Student: The target is the Rap1a immunity protein domain-containing protein from Devosia psychrophila.

Target sequence: MKTRSKVLGVLLTAALPISPAQAEPRTMIVTVEELQEDCAGEQQLCLGFVVAVADALEATAWPAKRSCRGNEVQLQEILDYARPLIEEPDANKSDGPAFDYLANAFVEKWPC

Starting binder: MSVPEKHYERLAKRLGEEEGREIMEEFKKKLAEKGITTESTPEEAFMTAYLFVLFIFEKFVLNQ

The two are predicted to dock like this:
Amino acid sequence: MKTRSKVLGVLLTAALPISPAQAEPRTMIVTVEELQEDCAGEQQLCLGFVVAVADALEATAWPAKRSCRGNEVQLQEILDYARPLIEEPDANKSDGPAFDYLANAFVEKWPC
Amino acid sequence: MSVPEKHYERLAKRLGEEEGREIMEEFKKKLAEKGITTESTPEEAFMTAYLFVLFIFEKFVLNQ
């Protein structure tokens, strides 16, 4: 933290109360590994999870993170983007919260 | 295993059996209010899985 503007960035990071580093247990009901298992054998459980995360980010239901897909992004496009992320997850994320894993990817793909 | 049974197992694992059971009972009441009492169709299974994720998000991420 060498500059004053970068110090402000640290403060903004500390204002994210659902940071996965401190692991609020209640937000980690499903891990990435469990979601991968669901998507391999429980298609409706998989689809429900993925679509719900996508919808939560658009409806401002998660105020710390938002995506801006607009109405032109079709359900199939969301699923096509999410599926390889779930099938071949980052190895260091497999024990982490699936909700945050997908939400971060969707925010990156469809930024505001 | 049905979607509600998977949800119960995961809740109980993370939060303990008493709290997990209370949360799952609350979720099942919300499903019944929407007329969803079985998962006999793919649409019902999808809706149960979808609504569970939003229910957990509302309950624990938004702090009500």

Tutor: All the structures and effects on binding discussed here are computed predictions, not laboratory measurements.

Student: What does R14F+V61L do to the binder in the first round?

Tutor: It is predicted to diminish binding sharply. Binder R14, in helix 1, forms a salt bridge with target E34, hydrogen-bonds to the backbone of target M28 and rests against target I29. Phenylalanine can make neither polar interaction, and the variant has no reliable placement. Binder V61 only grazes the target, so losing arginine is the likelier cause. The starting design remains the parent sequence.

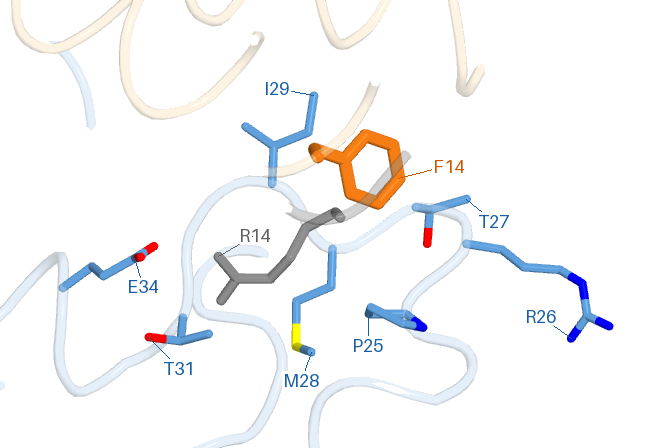
Binder R14F near target M28, I29 and E34, with the old side chain gray, the new one orange and target residues blue. Throughout, dashed lines are the polar contacts of just the one model drawn; some don't hold up in repeat predictions, and the text doesn't count them.

Student: What about F46N+F52W?

Tutor: This pair is predicted to diminish binding greatly. In helix 3, binder F46 covers target Q44, L47, G48 and V51, while binder F52 meets target I29. Asparagine may be too small and polar, or tryptophan too bulky, but with the docking uncertain, the two cannot be separated.

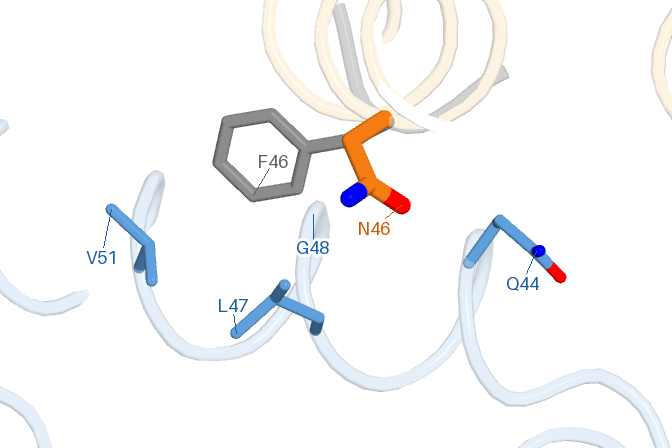
Binder F46N beside target Q44, L47, G48 and V51.

Student: And R10Y+V61L?

Tutor: Predicted binding diminishes steeply. Binder R10 pairs its positive charge with target E34 and D38. Neutral tyrosine cannot form those salt bridges, which may be why no dependable binding position emerges.

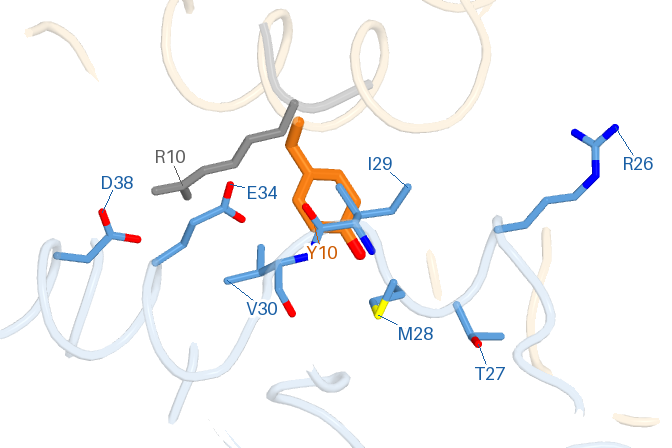
Binder R10Y, overlaid on the parent's pose, near target E34 and D38.

Student: How does V3P+L62M fare?

Tutor: It is predicted to boost binding and becomes the parent sequence. Binder P3 only brushes target L45, where valine sits snugly, and M62 gives up leucine's contact with target A61. Meanwhile, binder R14 gains a hydrogen bond to the backbone of target I29. A subtle repositioning may help, since the mutated residues' own contacts do not explain the gain.

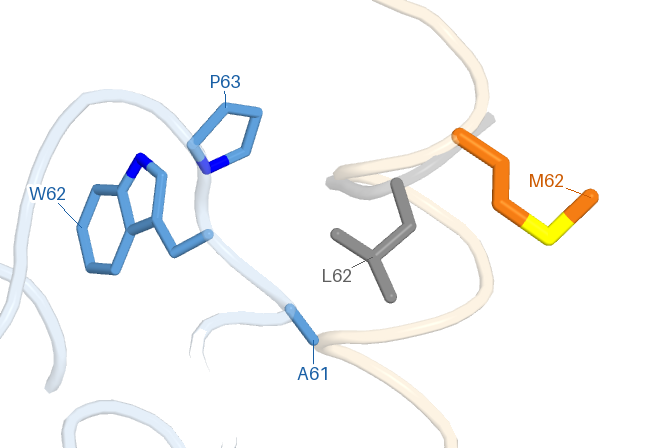
Binder L62M near target A61, W62 and P63.

Student: What happens with R14F+Q64L on that parent?

Tutor: It is predicted to diminish binding severely. Binder Q64 has no lasting target contact to lose, whereas R14 holds target I29 and E34. As in the first round, the variant cannot be placed with confidence, which again points toward the missing arginine.

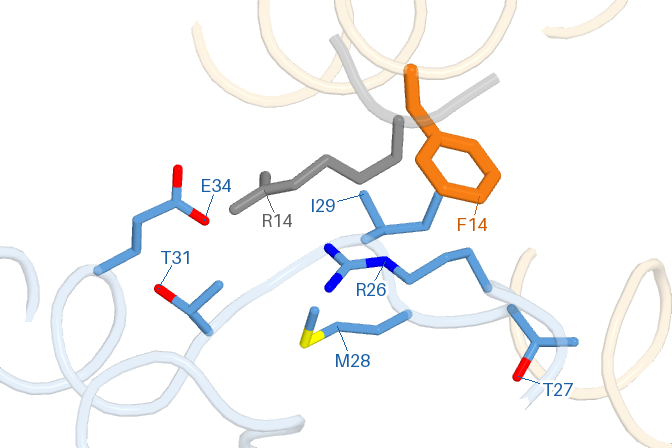
Binder R14F beside target I29, T31 and E34.

Student: What comes of F57L+F60D?

Tutor: Predicted binding is essentially unchanged, so the parent sequence stays. Binder L57 still touches target W62 and F99 but no longer A56, and binder D60 lies against target R26 as phenylalanine does. Binder V53 loses target F99. The end of helix 3 seems to accommodate this pair.

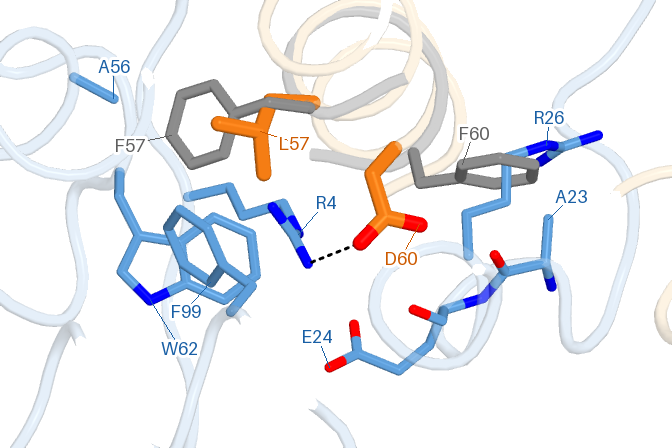
Binder F57L+F60D near target R26, A56, W62 and F99, with the old binder overlaid on the new pose.

Student: And R10E+L15R?

Tutor: These mutations are predicted to diminish binding drastically. Glutamate at binder position 10 would face the acidic target E34 and D38, and arginine at 15 puts a charge where leucine meets the nonpolar target I29. Either could hurt, though there is no trustworthy pose to inspect.

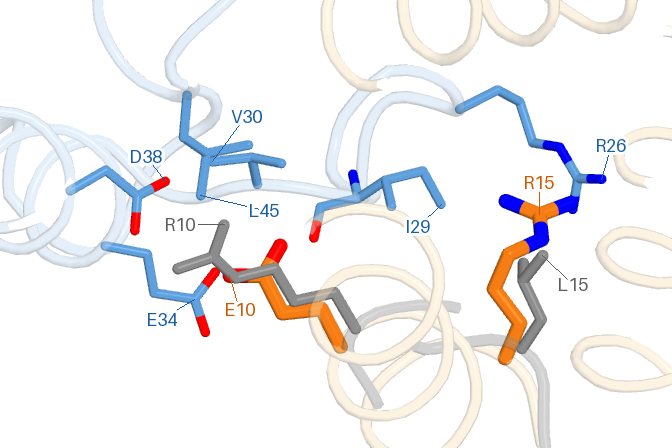
Binder R10E+L15R, overlaid on the parent's pose, near target I29, E34 and D38.

Student: What does V53P+M62L do?

Tutor: It is predicted to boost binding, giving a new parent sequence. Binder P53 keeps valine's contacts with target F49, A52 and F99, and the restored L62 regains target A61. Binder I56 and V61 now reach target M28, and binder F60 reaches target T27. Proline often bends a helix, so it may bring the end of helix 3 toward the target, but this round does not isolate it.

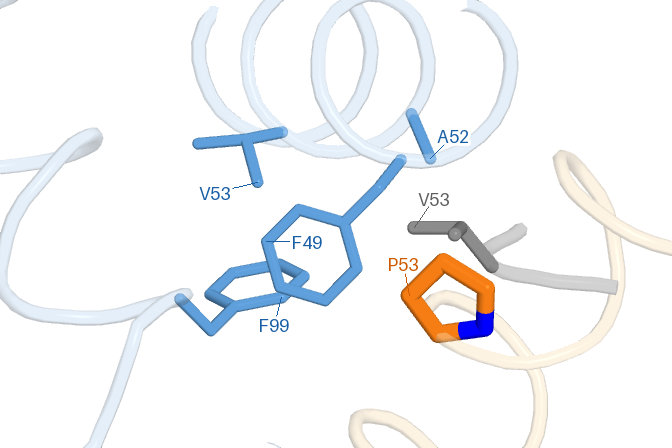
Binder V53P among target F49, A52 and F99.

Student: How about H7Y+R10Y?

Tutor: Modelled binding diminishes greatly. Binder Y7 sits more closely against target L45 than histidine does, but Y10 merely skims target V30, and the salt bridges to target E34 and D38 vanish. The binder shifts, and its R14 loses the backbone hydrogen bond. The added packing apparently cannot compensate.

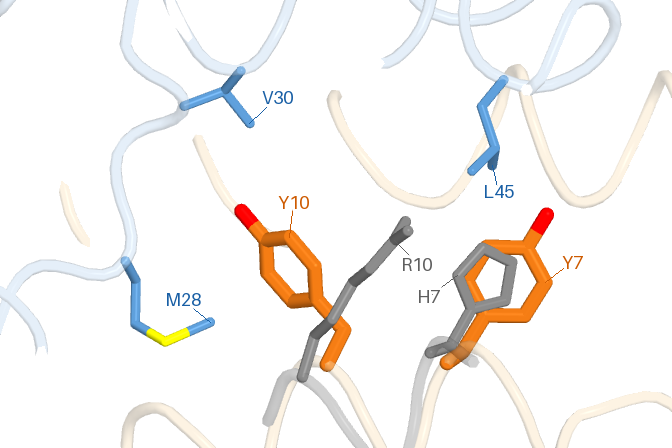
Binder H7Y+R10Y near target M28, V30 and L45, with the old binder overlaid on the new pose.

Student: What is the result of L54I+F57W?

Tutor: It is predicted to diminish binding. Binder I54 retains target A52, while W57 keeps target W62 but trades target F99 for A61. Binder P53, I56 and F60 lose their contacts with target F99, M28 and T27, respectively. The larger ring may unsettle this region, despite a new salt bridge from binder E19 to target R26.

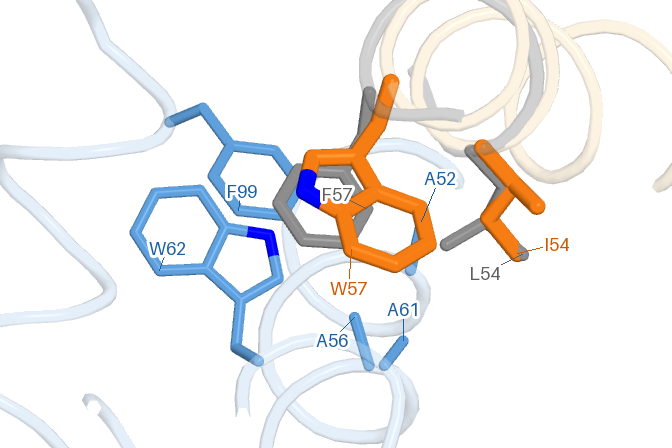
Binder L54I+F57W beside target A52, A61, W62 and F99.

Student: And R10Y+F57L?

Tutor: Binding is expected to diminish sharply. No convincing complex forms in the prediction. F57L, facing target W62 and F99, is tolerated alongside F60D in an earlier parent, so suspicion falls on losing binder R10's salt bridges.

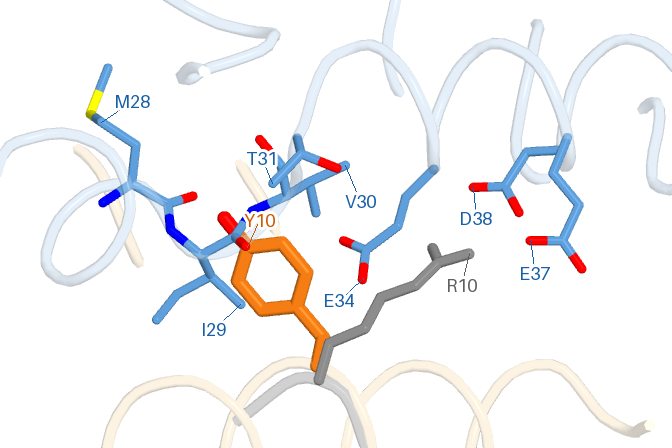
Binder R10Y, overlaid on the parent's pose, beside target E34, E37 and D38.

Student: What does L15F+F60I give?

Tutor: It is predicted to diminish binding heavily. Binder F15 still meets target I29, and position 60 moves from target T27 to R26. Binder P53 loses target F99, while binder I56 and V61 both let go of target M28. Looser seating of helix 3 is a plausible cause, and either mutation could be responsible.

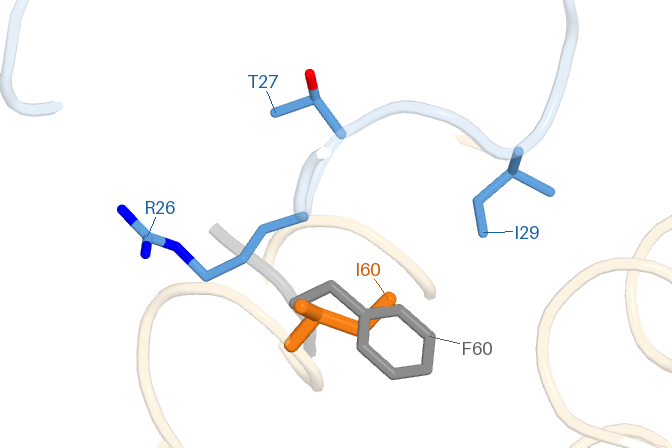
Binder F60I near target R26, T27 and I29.

Student: How does R10Y+A45K turn out?

Tutor: Predicted binding diminishes by a large margin. Binder Y10 lies against target V30, E34 and D38, even hydrogen-bonding to D38, and binder K45 keeps alanine's contact with target Q44. Binder P53 and V61 lose target F99 and M28, respectively. Every variant containing R10Y fares far worse, suggesting that a neutral hydrogen bond cannot replace the charge.

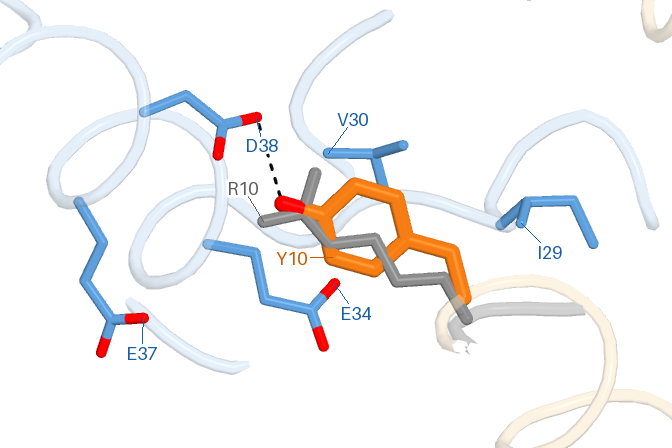
Binder R10Y beside target V30, E34 and D38.

Student: What about P3G+F52Y?

Tutor: This round's pair is predicted to diminish binding. Binder G3 stays at the fringe, and Y52 keeps the contact with target I29. However, binder L11 and R14 both leave that isoleucine, with R14 bonding to the backbone of target T27 instead. The added hydroxyl or glycine's flexibility may disturb the cluster around target I29.

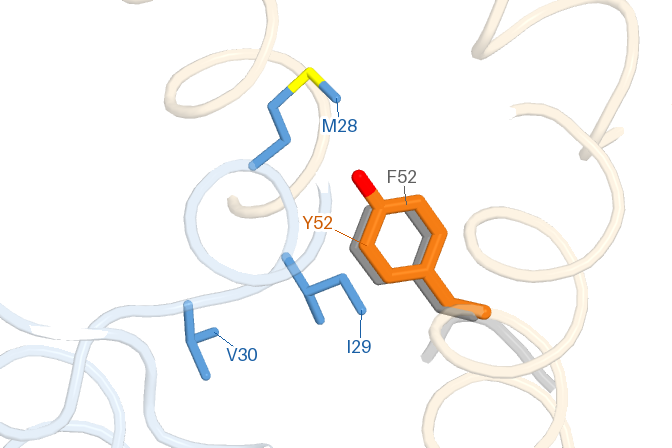
Binder F52Y near target M28, I29 and V30.

Student: And R14K+A49V?

Tutor: Binding is predicted to diminish. Binder K14 preserves the salt bridge to target E34 and bonds to the backbone of target M28 and I29. Binder V49 touches target Q44 as well as L45, but the binder shifts: its A45, F46 and Y50 lose target Q44, V51 and G48, respectively. Valine's extra bulk may displace helix 3, though lysine could contribute.

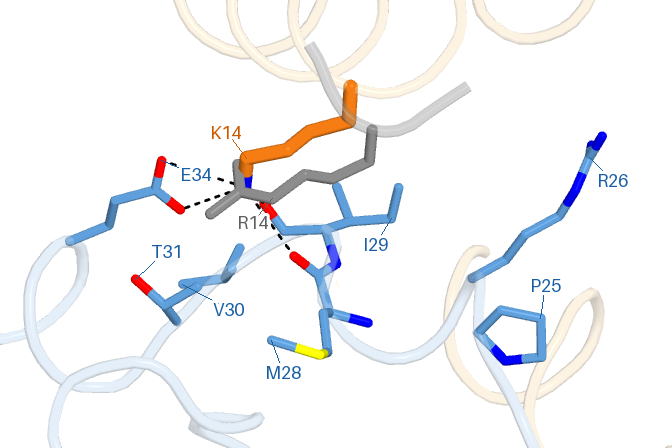
Binder R14K beside target M28, I29 and E34.

Student: What happens with R14Y+F52L?

Tutor: It is predicted to diminish binding greatly. Binder Y14 spreads over target M28, I29, T31 and E34, but offers E34 a hydrogen bond in place of a salt bridge. The smaller binder L52 hardly reaches target I29. The binder moves, and its L15, F46 and I56 lose contacts too. Both lost charge and thinner packing may matter.

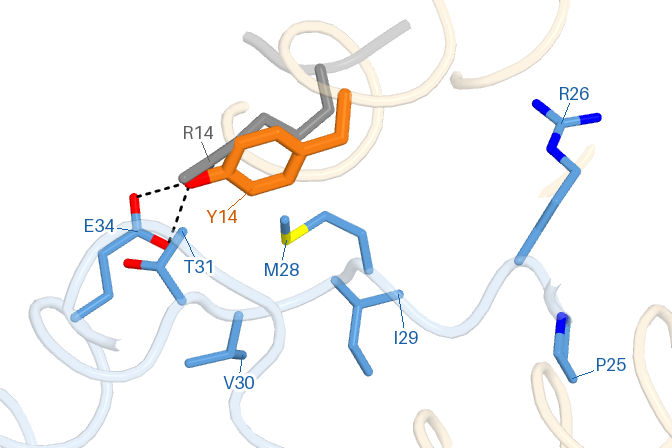
Binder R14Y near target M28, I29, T31 and E34.

Student: Which design is best overall?

Tutor: The parent sequence from the V53P+M62L round: MSPPEKHYERLAKRLGEEEGREIMEEFKKKLAEKGITTESTPEEAFMTAYLFPLFIFEKFVLNQ

Because position 62 returns to leucine, it differs from the start only by V3P+V53P. Together, these are predicted to boost binding greatly, and the modelled interface is confident.

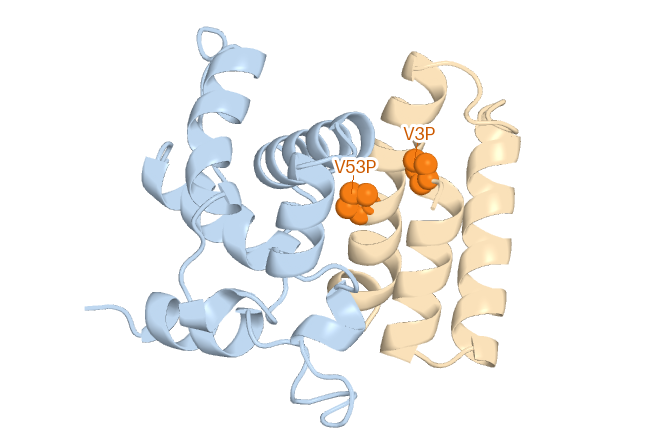
The final complex, with the target pale blue, the binder pale orange and side chains that differ from the start as orange spheres.

Student: So what does this target want from a binder?

Tutor: The predictions favor positive charge on helix 1, with binder K6, R10 and R14 facing target E34 and D38, and R14 also bonding to the target backbone. Beside these, they favor nonpolar binder L11, L15, F52 and I56 around target I29.

Along helix 3, the favored design has small A45 and A49 against target Q44 and L45. Its aromatic F46 and Y50 cover the surface around target G48 and V51, with Y50 hydrogen-bonding to target D55. Binder P53 and F57 meet target F99, while binder F60, V61 and L62 reach target T27, M28 and A61. Binder K6, L11, Y50 and I56 are never varied, so their roles rest on contacts alone.

The predictions argue against neutral aromatics at binder positions 10 and 14, and probably against an acid at 10. More tentatively, since the mutations come in pairs, they discourage replacing binder L15, F46 or F52, or adding bulk at 49 or 57.